User: What surface does this minibinder cover on its target, an RNA-binding S4 domain-containing protein from Heyndrickxia?

Target: MNVLDLSWNLVEQSMEKVITRYCKNCGKTVEFKDSLIRRHNSNGKNIYRYAIFKCPKDHTWNQKLSIYKAYTEHAKVREELIAIENDNKYSLQIESLREQGYTQIRIKINQAYGAVRLDKMLAESLKGWSRTEIVKKIKNNEIQVNDKVCKPSQKLIKSDNITVIIT

Starting binder: SELRRQLREREARLERKIRLAEEFIRDLKIELRDAERELRENPGLSGEERAELEEDIEIIKQAIRELEFALPINKDNLENTRRNLQ

Computed backbone of the complex, before any changes:
Amino acid sequence: MNVLDLSWNLVEQSMEKVITRYCKNCGKTVEFKDSLIRRHNSNGKNIYRYAIFKCPKDHTWNQKLSIYKAYTEHAKVREELIAIENDNKYSLQIESLREQGYTQIRIKINQAYGAVRLDKMLAESLKGWSRTEIVKKIKNNEIQVNDKVCKPSQKLIKSDNITVIIT
Amino acid sequence: SELRRQLREREARLERKIRLAEEFIRDLKIELRDAERELRENPGLSGEERAELEEDIEIIKQAIRELEFALPINKDNLENTRRNLQ
Repeated sequence: MNVLDLSWNLVEQSMEKVITRYCKNCGKTVEFKDSLIRRHNSNGKNIYRYAIFKCPKDHTWNQKLSIYKAYTEHAKVREELIAIENDNKYSLQIESLREQGYTQIRIKINQAYGAVRLDKMLAESLKGWSRTEIVKKIKNNEIQVNDKVCKPSQKLIKSDNITVIIT
Repeated sequence: SELRRQLREREARLERKIRLAEEFIRDLKIELRDAERELRENPGLSGEERAELEEDIEIIKQAIRELEFALPINKDNLENTRRNLQ
């Protein structure tokens, strides 16, 4: 029996940011959603970084995120440095692991920041299985948490042990 | 193996991120100290200049808080990455 042992820290991804504001073009208060587009503007002394939010009809509102001095190099790296790399971003190719002789993956949760669902976490990292297949395997007891039957929606906490049968 | 390659690349990225984050926090704390001193000790600031400096101070403080939140998590992730490479 060949077991791939991994230790993961889990961090809940930010929820989609929504801000309620008056939209001049819609003529009413609406929900603006973060488009994930970022813009930098300079006035010669400062560099301003904005998040572009969009209303339901694609009108924009720009939220000021950061001000940097124009002569510093901080603007390019700041978002990278704040970013947290989740351990479940690995590409675990199920077929490749089988070919290497693994019969099981065992994941220990070392730290958990926020509430991360079992099914979502596995769907992001286990390549070769759809989310539907993962849910089926959880229900069939082929994926367990702490050697017990679990729900796809189970939220993972520090010290949880996840066992995934891949034969 | 592909997994080990991914882990080594992640290790290198995390080492760089941690080093740069520590340097950036240090630089921001210097900028914060200097801005706070300017606010406290410059009688020539107009009301508008004072308000702008106060806004800058709050943005610098927020940047430091965000970096100090992420830094220990990325350090834990580096330790885990090294554990997974063993």

Reply: Its two helices lie across the target's helical and loop stretch from H74 to L92, reaching strands around S7 and N9 on one side and K64 to I67 on the other. All structures and outcomes here are predicted, and none rests on a binding measurement. Each mutant is compared with the reference, the best design so far.

User: What happens with Q to F at position 6 plus N to L at position 80?

Reply: Predicted binding is far weaker. In the first helix, Q6 hydrogen-bonds to the backbone of target S91; in the second, N80 hydrogen-bonds to target S7 and N9. Neither hydrophobic side chain can make such bonds, but the mutant has no reliable placement, and neither change can be singled out.

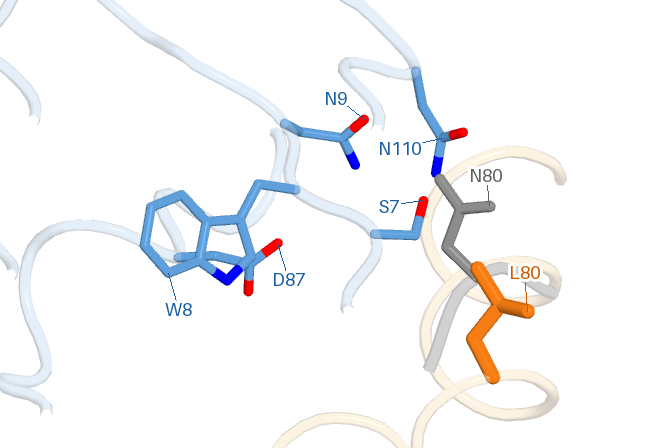
N to L at position 80 near target S7, N9 and N110, with the old side chain gray, the new one orange and target residues blue. These views use one predicted model apiece and draw its polar contacts as dashes; the text goes by what most predictions agree on, which may be fewer bonds.

User: And L to A at position 3 with R to K at position 10?

Reply: This mutant ranks worse. Alanine gives up leucine's packing against target L4 and L92. Lysine keeps the salt bridge to target D87 but loses arginine's contacts with E85 and Y90. Binder Q6 and L7 also lose contacts, suggesting that this end of the first helix loosens.

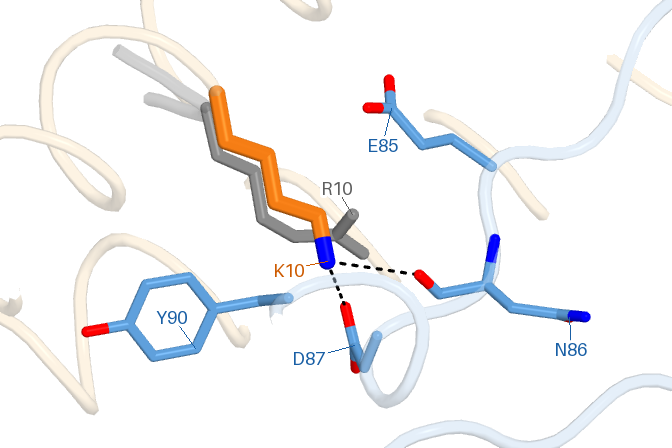
R to K at position 10, with target E85, D87 and Y90.

User: What about L to V at position 7 and I to V at position 73?

Reply: Predicted affinity is about the same. V7 still rests on target Y90, and V73 on target I84 and Y113, so smaller hydrophobic side chains seem adequate. The starting design remains the reference.

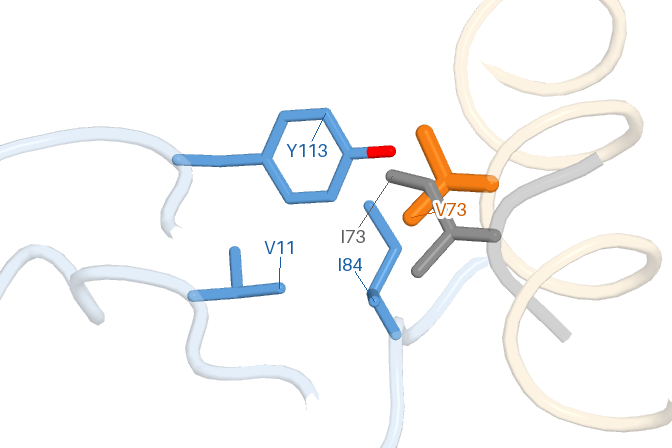
I to V at position 73, with target I84 and Y113.

User: How does N to R at position 80 fare?

Reply: It is predicted to bind worse. Asparagine's short amide bonds to target S7 and N9, whereas the arginine mutant cannot be placed with confidence. Arginine can donate hydrogen bonds too, so polarity alone is apparently insufficient.

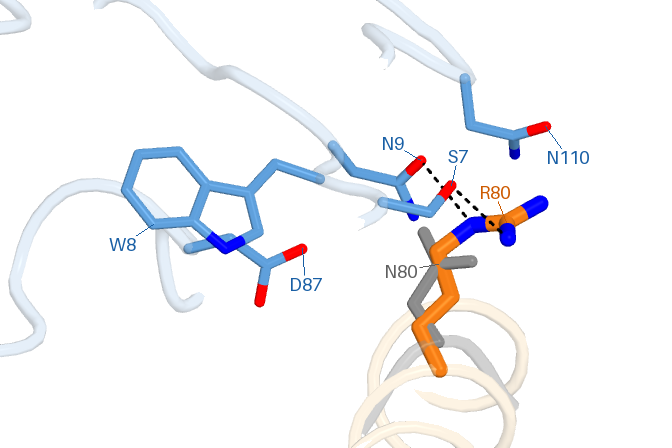
N to R at position 80, with target S7, N9 and N110.

User: And L to P at position 7?

Reply: Predicted affinity decreases sharply. Leucine's packing against target Y90 gives way to an uncertain binding arrangement. Proline lacks a backbone NH and probably distorts the first helix.

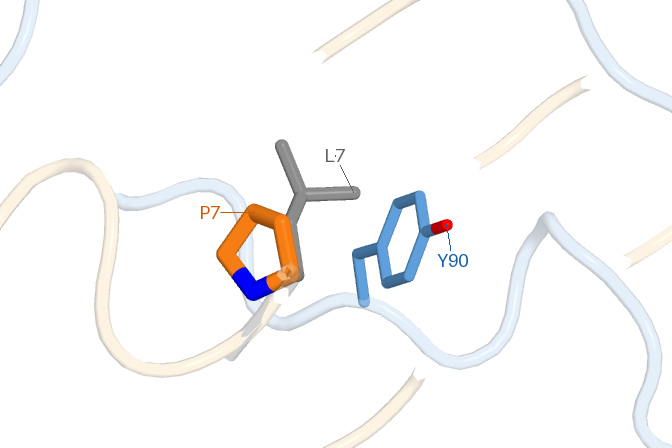
L to P at position 7 beside target Y90, with the mutant laid onto the reference's pose.

User: What does L to E at position 7 do?

Reply: It is inferior by the score. Glutamate still packs against target Y90 and adds a hydrogen bond to it, while binder N84 loses touch with target L6. Since valine is tolerated in the earlier pair, the ring may prefer a hydrophobic neighbor to a charged one.

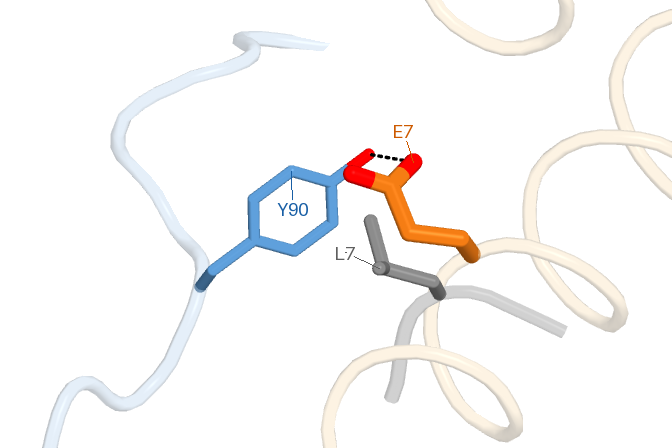
L to E at position 7, with target Y90.

User: How about Q to R at position 6 with R to E at position 10?

Reply: The ranking is essentially unchanged. R6 only grazes target S91, and E10 keeps packing and bonding with target Y90 but gives up the salt bridges to E85 and D87. New contacts elsewhere, such as binder E31 bonding to target Y71, may compensate. Those salt bridges look dispensable, at least in this combination.

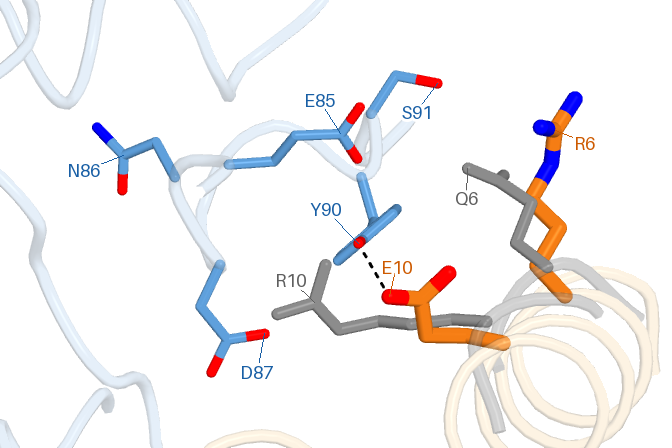
R to E at position 10 and Q to R at position 6, with target E85, D87, Y90 and S91.

User: And T to D at position 81?

Reply: Predicted binding holds about level. Threonine, in the second helix, hardly reaches target D87 and Y90. Aspartate puts a like charge near D87, yet binder L14 gains packing on target E85, which might offset the repulsion.

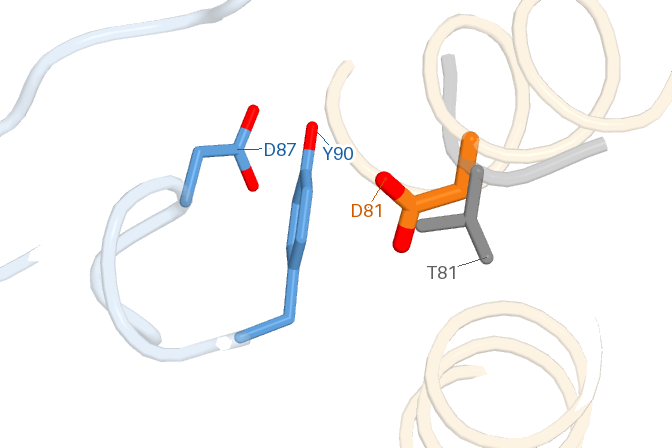
T to D at position 81, with target D87 and Y90.

User: What comes of N to A at position 84?

Reply: Predicted affinity decreases. Near the binder's C-terminus, asparagine packs against target L6 and S7 and bonds to the S7 backbone; alanine makes no lasting contact. Binder N80 also loses its bond to S7, so the two asparagines may hold this strand together.

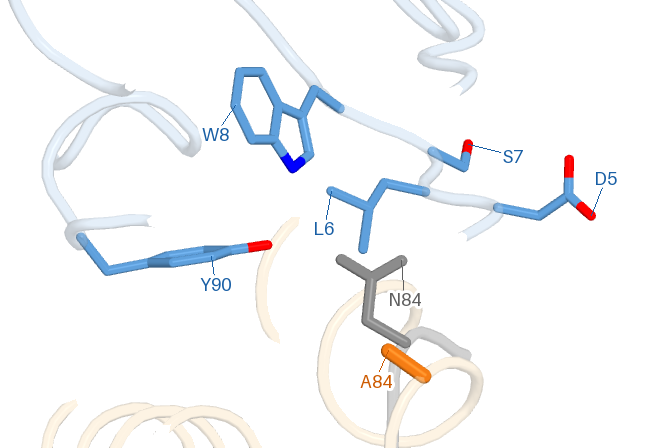
N to A at position 84, with target L6, S7 and Y90.

User: And N to W at position 80?

Reply: The mutant ranks far worse. In place of asparagine's bonds to target S7 and N9, there is no dependable model of the complex. Taken with leucine and arginine, tryptophan suggests that this site needs a compact polar side chain.

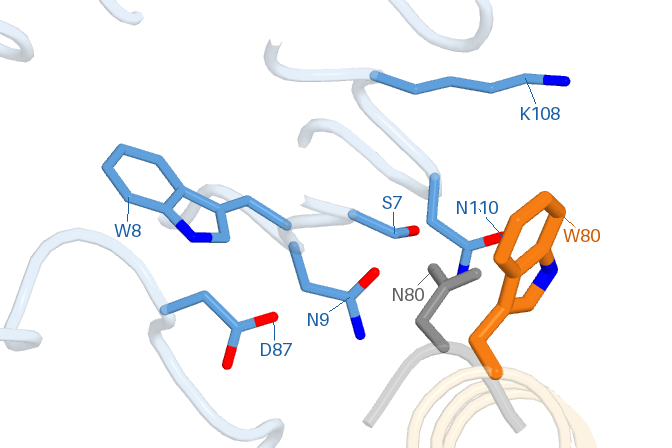
N to W at position 80, with target S7, N9 and N110.

User: What about F to L at position 24 with A to E at position 63?

Reply: Predicted affinity increases, and this mutant becomes the reference. In the first helix, leucine keeps phenylalanine's packing on target R78 and L81 but leaves H74. In the second, where alanine only brushes target R78, glutamate forms a salt bridge with it and hydrogen-bonds to S66. Binder D56 also gains a bond to target Y48. The charge pairing is a plausible cause, though the two changes are not separated.

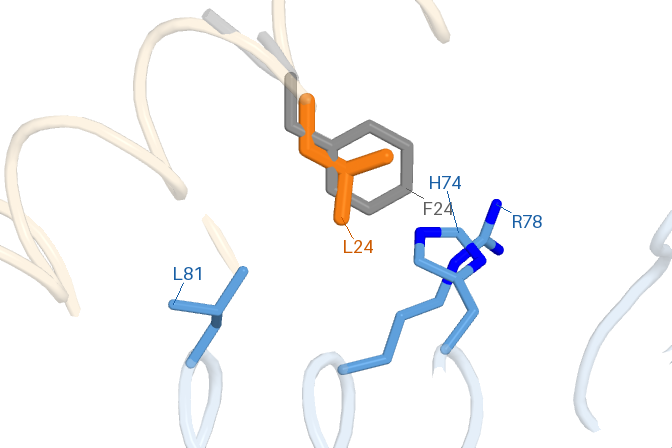
F to L at position 24, with target H74, R78 and L81.

User: How does Q to E at position 6 with N to Q at position 84 compare?

Reply: It is predicted to bind worse than the new reference. E6 loses glutamine's bonds to target S91 and scarcely meets Y90. The longer Q84 still bonds to the backbone of target S7 but drops asparagine's contacts with L6 and Y90. Either change could be responsible.

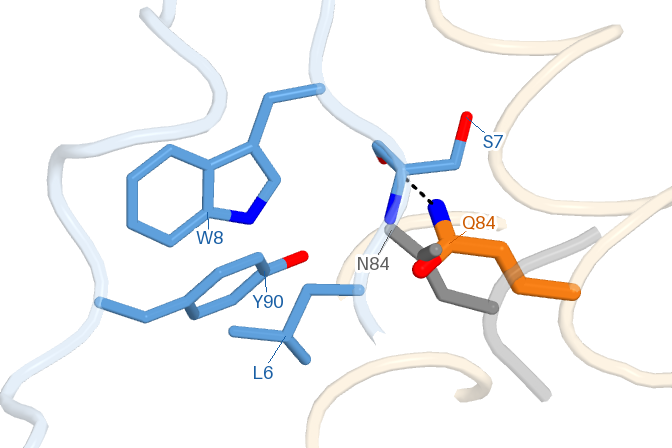
N to Q at position 84, with target L6, S7 and Y90.

User: And I to L at position 60?

Reply: The score hardly moves, and the reference stays. Both side chains merely skim target I67 from the second helix, so the interface has little to gain or lose.

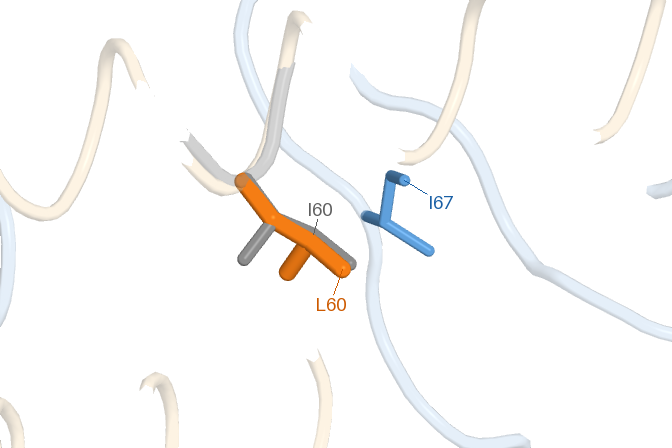
I to L at position 60, with target I67.

User: What happens with N to H at position 74?

Reply: Predicted binding is stronger, so H74 joins the reference. Asparagine, in the second helix, now makes only glancing contact with target L81 and A83 to E85. Histidine bonds to the backbone of target L81 and packs on I84. A ring that also donates a hydrogen bond seems to suit this mixed surface, even though binder L67 loses its packing on L81.

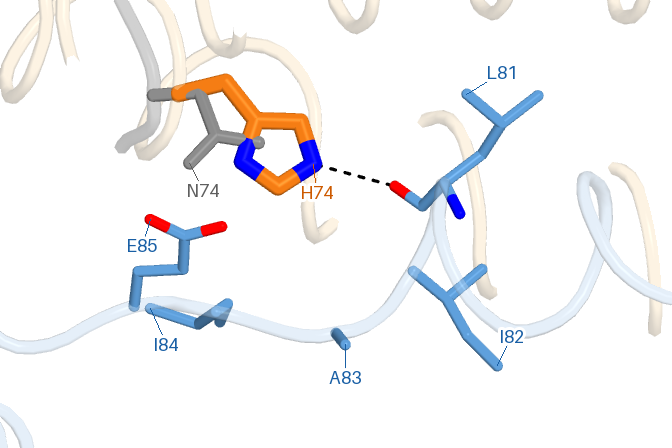
N to H at position 74, with target L81 through E85.

User: And S to N at position 1?

Reply: It ranks about the same and is not kept. Serine at the binder's tip has no steady partner, and asparagine only just reaches target Q100.

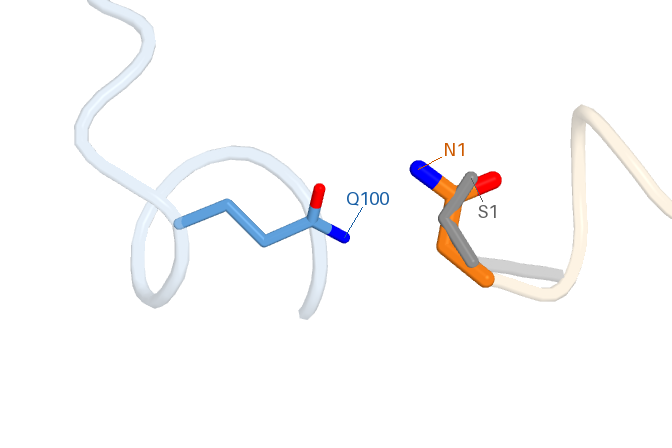
S to N at position 1, with target Q100.

User: What does L to A at position 24 do?

Reply: It is superior by the score and becomes the reference. Leucine packs on target R78, whereas alanine sits against target H74. Binder L28 now meets R78, L67 regains target L81, and D56 forms a salt bridge with target K64, although D76 loses a backbone bond to target N9. Less bulk may let the helices settle more closely.

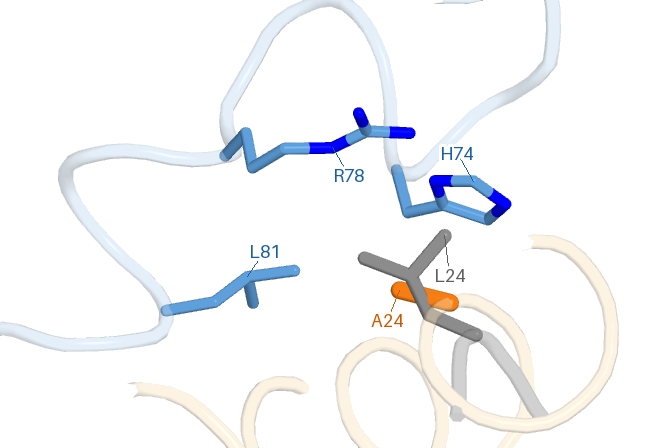
L to A at position 24, with target H74, R78 and L81.

User: Which design is best overall?

Reply: That latest mutant, which ranks far better than the start and has a confidently predicted interface. It carries F to A at position 24, A to E at position 63 and N to H at position 74.

Final binder: SELRRQLREREARLERKIRLAEEAIRDLKIELRDAERELRENPGLSGEERAELEEDIEIIKQEIRELEFALPIHKDNLENTRRNLQ

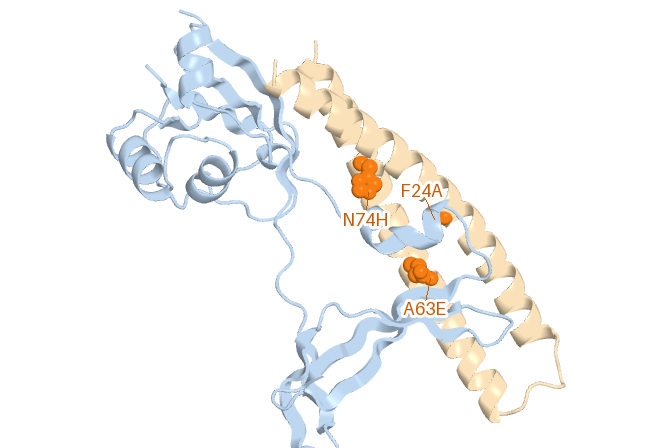
The final complex, with the target pale blue, the binder pale orange and side chains that differ from the start as orange spheres.

User: So what does this target want from a binder?

Reply: The predictions favor short amides at binder positions 80 and 84, bonding to the target strand around S7 and N9. They favor a hydrophobic side chain at 7 against target Y90, a small one at 24 by target H74, and histidine at 74 against the L81 backbone and I84. Glutamate at 63, pairing with target R78, belongs to the best design, though it is never tested alone.

Binder L3, L20, L67 and I73 supply further modelled packing on target L4, L81, I82 and I84. Position 10 contacts the loop from target E85 to Y90 but need not be positive in every context, while 1, 60 and 81 tolerate the changes tried. The predictions argue against larger side chains at 80, alanine at 84, and proline or glutamate at 7.